# Minibinder mutations against a DUF3152 domain-containing protein from Micromonosporaceae

Target sequence: MPTTGTGAFTAAAAAGEVRGTAGRLHRYRVTVEDGTGQDPVEVAAIIDAVLGDPRGWTAGGRIRLQLVPGDAPADFTVLLATARTSEAICATGGLRTEGYSSCRLPGRVVLNLSRWLTAVPNYGATLDEYRQYLVNHEVGHQLGQGHEACPGRGQPAPVMQQQTYGLDGCVANAWPYIGGRRYSGRAVK

Starting binder sequence: MATKYTLEELMKLAGAEYLEFLKERYEDGDLDAEEVRSLADFYAEHGITPPLSDEEFAEYFNI

This is the structural model for those sequences.
């Protein structure tokens, strides 16, 4: 997998349905760095399915989300970028990811390609489940959510826990809502 | 048919929120005053935010 890229991005031409039933509509586009071997339309389809899941951020009835094609106005952009490009982007906000983690900057959700393709050691769940976590975690930041701590050994990790760096005794979890209720941990810095 | 973006173009799409983001990170202790100044200057040089004078910078960030 490439760890350096071109710094140029191709937006997915795909559009999605409005996800959620009430609240402010947040429109987003999906872009993929050129030369990654990743298809923007396929990446956008994965992200749209995650953000449209009934366990996702729209479940609370306070926000809606919609994938828009690359030439439409959007409230934020999701970028799938190589490790070096993602590190450089995140550094523009003073974030030190060291080419390992993903990040959020205002209006930009930056997904690290290495994590997207390989997840992390000892995650204890599938790559698909890690991707669901990654998308919901970084979009959660864009929606105003800060980090949260594991509430106890054996409990689901809050989606806003930094699961990329370890589970702290929690079990992997990608979803902000469990059993129809917002699932949270104690706020941390 | 595919819409293409450079990194600089993507940064400009969200420009107005960057100074508020830096202020929050300074207030939280994640960035010091020198780091905030360096990033604010970088944003201005790349047309992401308007340039700030030394007085405007100090006033905005409570430095």

All structures and binding outcomes here are computed predictions, with no measured affinities behind them.

Design 1. Scoring the binder mutations Tyr18 to Arg, Asp28 to Lys and Tyr43 to Glu suggests poorer binding than the parent, the best design so far. In the parent, Tyr18 lies against target Pro106 and hydrogen-bonds to target Arg108, Tyr43 rests on target Thr92 and bonds to its backbone, and Asp28 grazes target Lys189. The variant has no reliable pose, and losing the aromatic rings is one plausible cause.

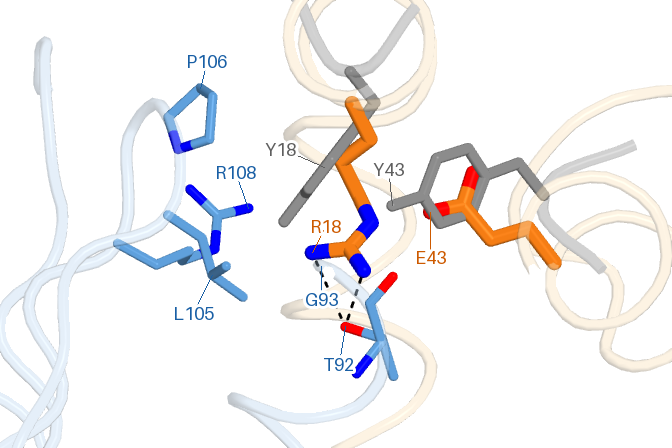
Tyr18 to Arg and Tyr43 to Glu near target Thr92, Pro106 and Arg108, with old side chains gray, new ones orange and target residues blue. Only one of the repeated predictions is pictured each time, with dashes for its possible hydrogen bonds; the text goes by what most predictions agree on, which may be fewer bonds.

Design 2. With Asp28 to Glu in the first helix, predicted binding stays put. The longer acid forms a salt bridge with target Lys189, perhaps too exposed to water to add much. Asp28 is kept.

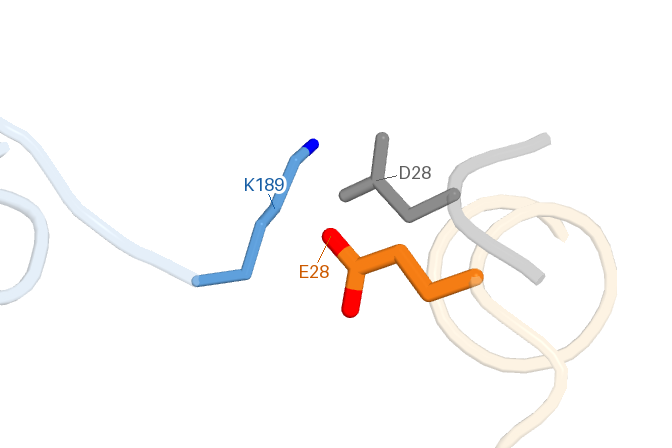
Asp28 to Glu beside target Lys189.

Design 3. The Phe42 to Leu variant is predicted to bind far worse than the parent. Phe42, in the second helix, rests on target Thr92. The variant cannot be placed reliably, suggesting that this arrangement depends on the ring's broad surface.

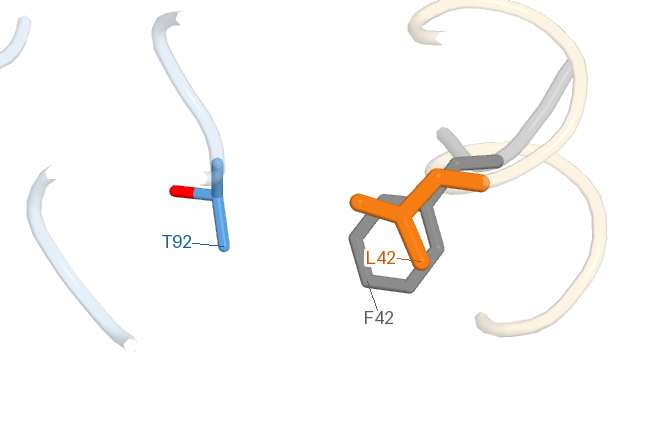
Phe42 to Leu near target Thr92, with the variant overlaid on the parent's pose.

Design 4. By the model's reckoning, combining Leu10 to Ala, Leu13 to Tyr and Leu31 to Glu gives a much weaker binder. The parent's Leu10 sits against target Phe9 and Leu79, Leu13 brushes target Arg29, and Leu31 meets target Gly94. No dependable pose emerges. Alanine would leave the hydrophobic patch underfilled, although its effect is not isolated.

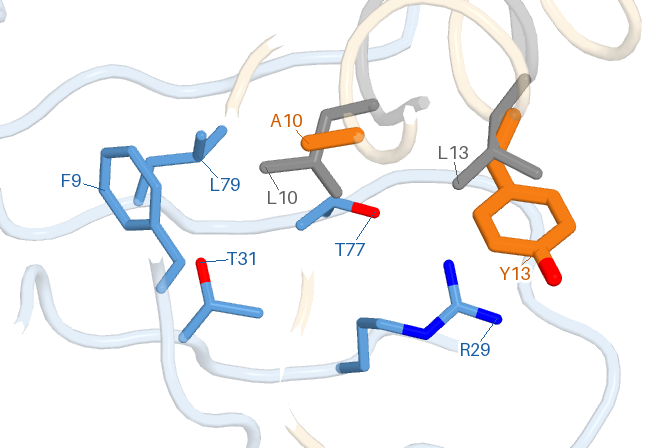
Leu10 to Ala and Leu13 to Tyr near target Phe9, Arg29 and Leu79.

Design 5. Scoring Phe21 to Ile, Arg25 to Trp and Leu31 to Gln suggests poorer binding. In the parent, Phe21 covers target Gly93, Leu105 and Pro106, Arg25 hydrogen-bonds to the backbone of target Gly93 and Gly94, and Leu31 also touches that Gly94. The variant's placement is uncertain, possibly because these neighboring contacts are all disturbed together.

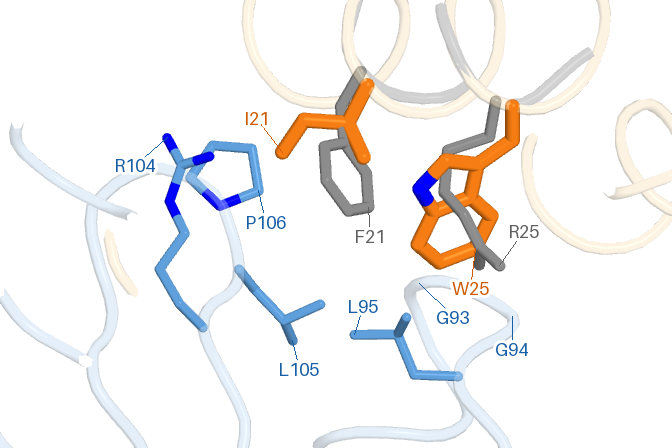
Arg25 to Trp and Phe21 to Ile near target Gly93, Gly94 and Pro106, overlaid on the parent's pose.

Design 6. With Tyr5 to Phe, Leu7 to Ala and Phe21 to Ile, predicted binding falls sharply. Tyr5, on the binder's short strand, pairs with the backbone of target Phe9 and hydrogen-bonds to target Arg29 and the Gly70 backbone. Leu7 touches target Ile89. Phenylalanine lacks tyrosine's hydrogen-bonding hydroxyl, but with no reliable pose the loss cannot be assigned to one mutation.

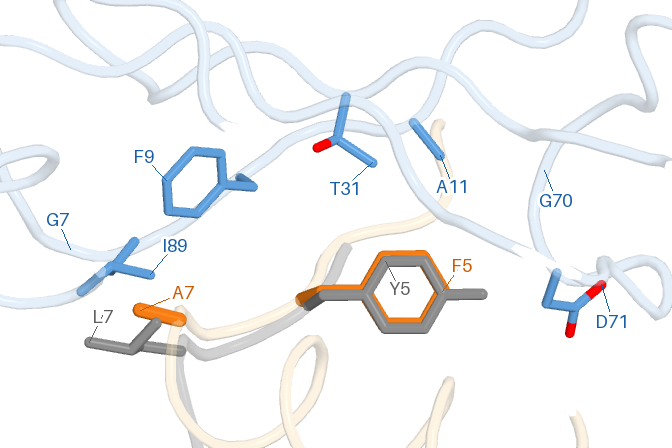
Tyr5 to Phe and Leu7 to Ala near target Phe9, Gly70 and Ile89.

Design 7. The Phe21 to Tyr variant is predicted to bind about as well as the parent. The ring still covers target Gly93, Leu105 and Pro106, and the hydroxyl finds no evident partner. The starting design remains the parent.

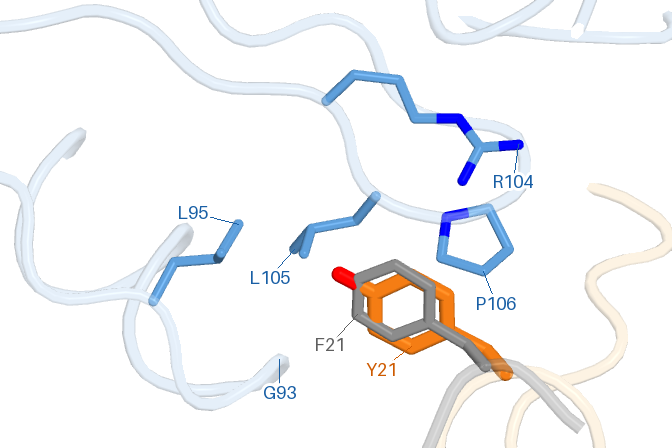
Phe21 to Tyr beside target Gly93, Leu105 and Pro106.

Design 8. By the model's reckoning, Phe21 to Arg makes a stronger binder. The pose shifts, and Arg21 leaves the ring's former site to lie against target Asp75, a loop residue whose negative charge plausibly suits it. Binder Leu7 gains contact with target Phe9, and Leu10 with target Thr31 and Thr77. Binder Tyr5 loses its hydrogen bond to target Arg29. The benefit may come from this reseating as a whole. This design becomes the parent.

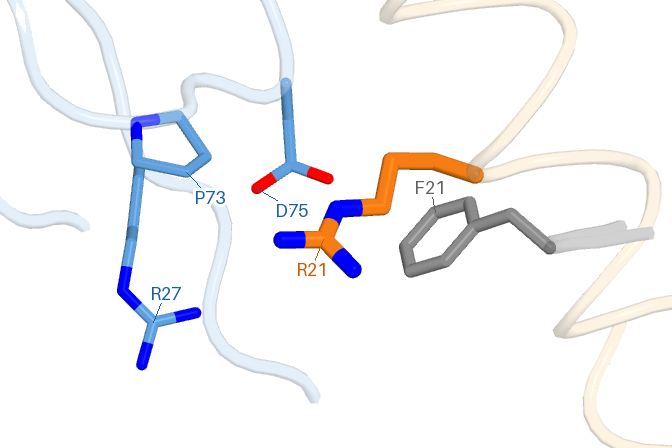
Phe21 to Arg near target Arg27, Pro73 and Asp75, with the old binder overlaid on the new pose.

Design 9. Scoring Glu17 to Ser suggests far poorer binding. In the shifted pose, Glu17 on the first helix forms a salt bridge with target Arg29 and a hydrogen bond to the backbone of target Ala74. Short, neutral serine is unlikely to replace either, and no trustworthy pose is found.

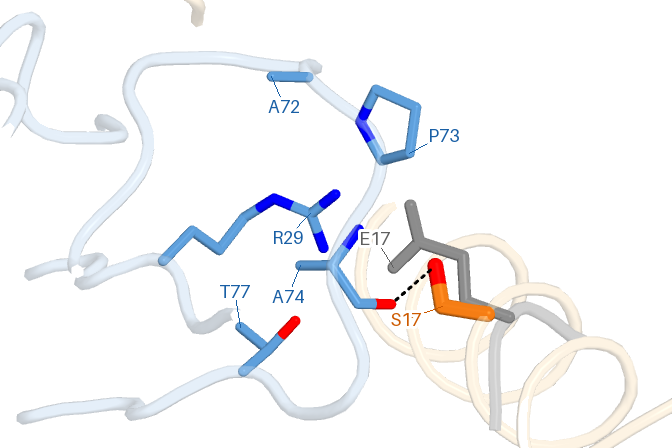
Glu17 to Ser near target Arg29 and Ala74.

Design 10. With Arg25 to Val, predicted binding drops steeply, and the variant has no settled pose. Arg25 now lies along target Arg24 despite their like charges. Valine removes that repulsion but offers less surface and favors helices less, either of which might matter.

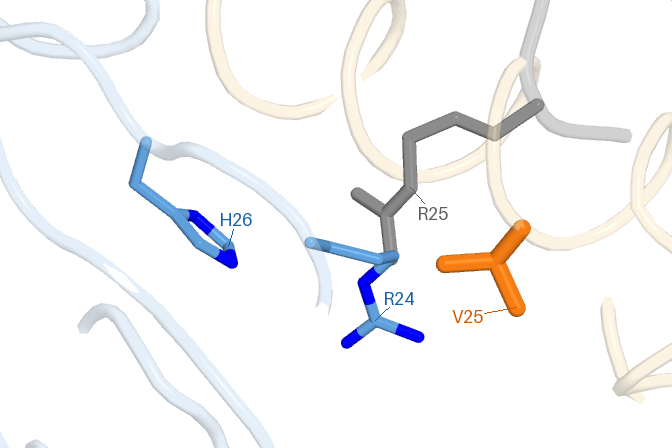
Arg25 to Val near target Arg24 and His26, overlaid on the parent's pose.

Design 11. The Leu10 to Thr variant is predicted to bind far worse. Leu10 fills a patch on the target's strands formed by Phe9, Thr31, Thr77 and Leu79. Threonine is smaller and more polar, and the loss of a reliable pose suggests that the site needs hydrophobic bulk, consistent with design 4.

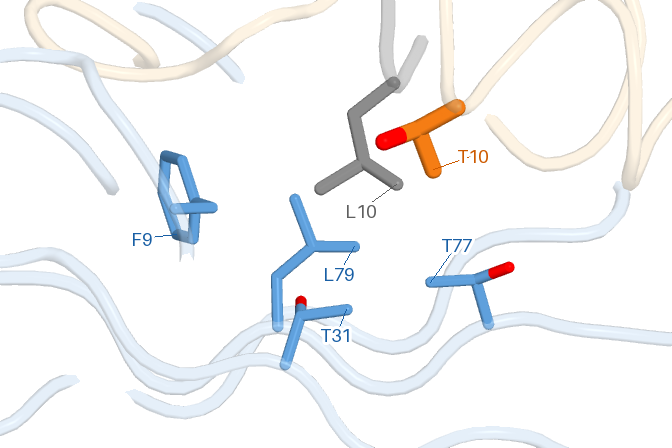
Leu10 to Thr among target Phe9, Thr31, Thr77 and Leu79, overlaid on the parent's pose.

Design 12. By the model's reckoning, Glu17 to Arg gives a much weaker binder. No dependable pose remains. The mutation removes the acid that pairs with target Arg29, and the new positive charge probably repels that residue.

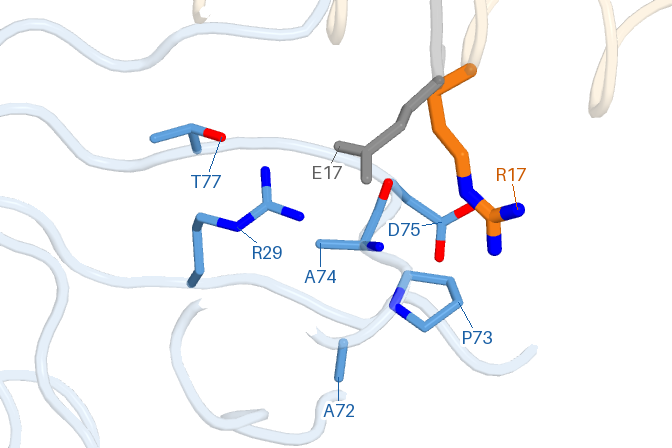
Glu17 to Arg near target Arg29, Ala74 and Asp75.

Design 13. Scoring Arg25 to Ile, Asp32 to Asn and Phe61 to Tyr suggests essentially unchanged binding. Ile25 keeps the contact with target Arg24 without the like charge. Asn32 skims target Leu143 and Gly144, and Tyr61 makes no steady contact. Elsewhere, binder Glu34 gains a salt bridge with target Arg104. Isoleucine may preserve packing that valine cannot, though the accompanying mutations cloud that comparison. The parent is retained.

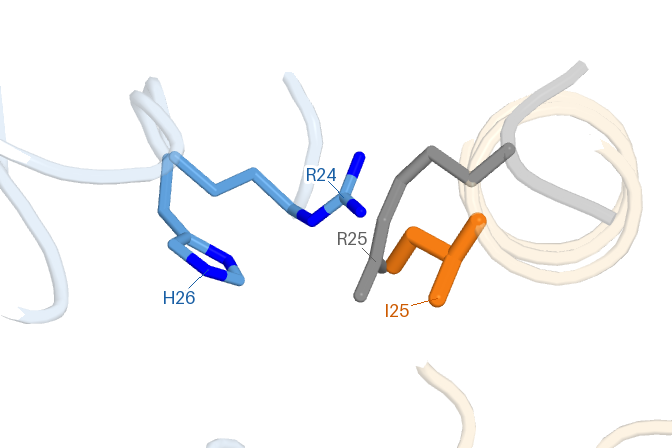
Arg25 to Ile beside target Arg24 and His26.

Design 14. With Lys12 to Trp in the first helix, predicted binding goes up. Neither side chain steadily touches the target, so direct contacts do not explain the gain. Elsewhere, binder Glu24 pairs with target Arg24, while binder Tyr43 and Ile48 meet target Pro106 and Leu105, respectively. Binder Lys4 loses its salt bridge with target Asp34. This design becomes the parent.

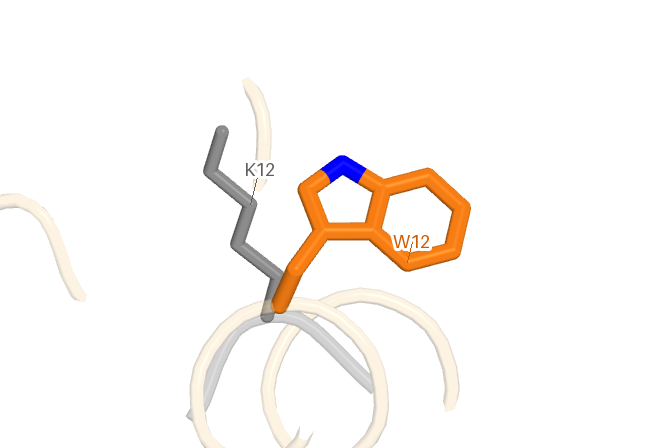
Lys12 to Trp, with no target residue near enough to draw.

Design 15. The Glu17 to Asp variant is predicted to bind far worse, and it cannot be placed reliably. Aspartate keeps the charge but is one carbon shorter. Together with the serine and arginine results, this suggests that engaging target Arg29 and Ala74 takes both glutamate's charge and its reach.

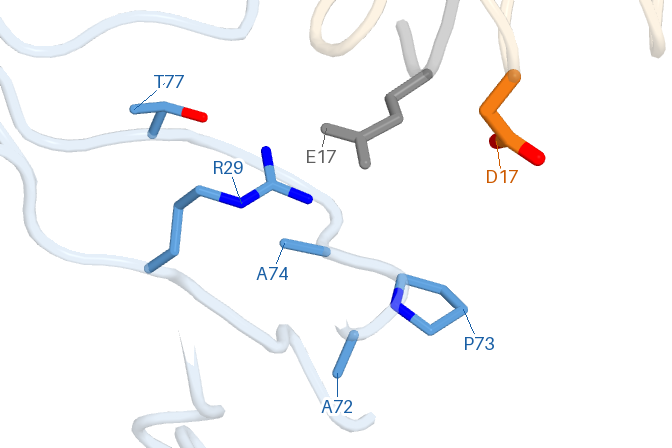
Glu17 to Asp near target Arg29 and Ala74.

Design 16. By the model's reckoning, combining Leu7 to Ala, Ser38 to Glu and Phe42 to Leu makes a stronger binder. Ala7 gives up target Ile89 but keeps its contact with target Phe9 and its backbone bond to target Gly7. Positions 38 and 42 had no steady contacts in the parent. Now both touch target Pro106, and Glu38 forms a salt bridge with target Arg104. Binder Lys4 regains target Asp34, while the new contacts of Glu24 and Tyr43 are lost. No single mutation can be credited. Leu42 may be tolerated here, unlike in design 3, because Phe42 no longer rests on target Thr92. All three mutations are kept.

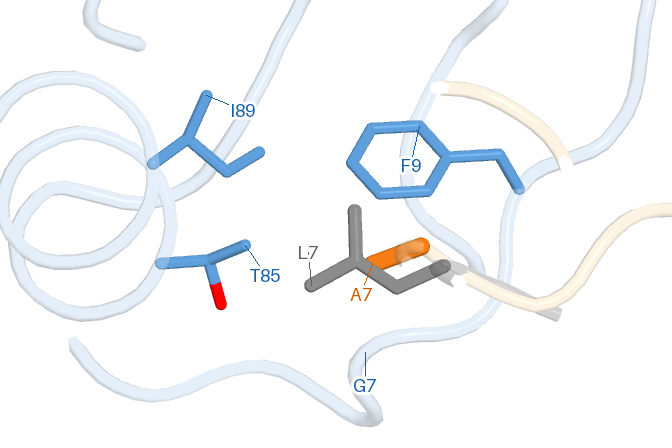
Leu7 to Ala near target Gly7, Phe9 and Ile89.

Design 16 is the best overall and is predicted to bind far better than the start, with a confidently modelled interface. It carries Leu7 to Ala, Lys12 to Trp, Phe21 to Arg, Ser38 to Glu and Phe42 to Leu.

Final binder sequence: MATKYTAEELMWLAGAEYLERLKERYEDGDLDAEEVRELADLYAEHGITPPLSDEEFAEYFNI

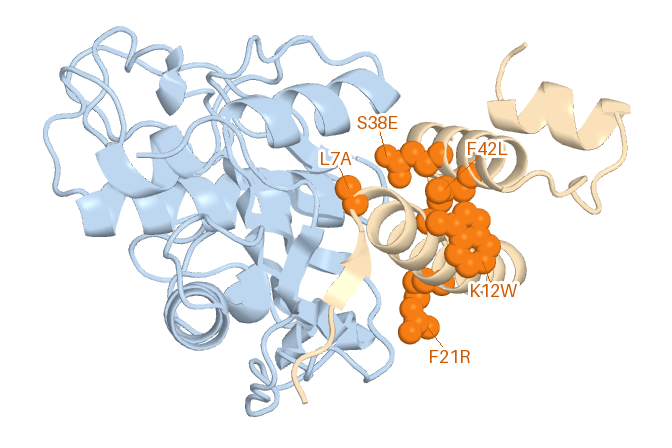
The final complex, with the target pale blue, the binder pale orange and side chains changed from the start as orange spheres.

Against this target, the predictions favor a short binder strand and helix start whose backbone, at Thr3, Tyr5 and Ala7, bonds to target Ala11, Phe9 and Gly7. Position 10 calls for a leucine-sized hydrophobic group against target Phe9 and Leu79, and position 17 for glutamate reaching target Arg29 and Ala74. Arginine is favored at 21, where it forms a salt bridge with target Asp75 in the final model. Tyr18 and Leu42 supply nonpolar surface at target Pro106, and tryptophan at 12 appears to help indirectly.

The modelled interface also meets the target's arginines with acids, although these are not tested individually in the final pose: binder Asp28 and Asp30 pair with Arg24, Glu38 with Arg104, and Glu45 with Arg108. The predictions argue against small or polar residues at 10, a shorter, neutral or positive side chain at 17, and valine at 25.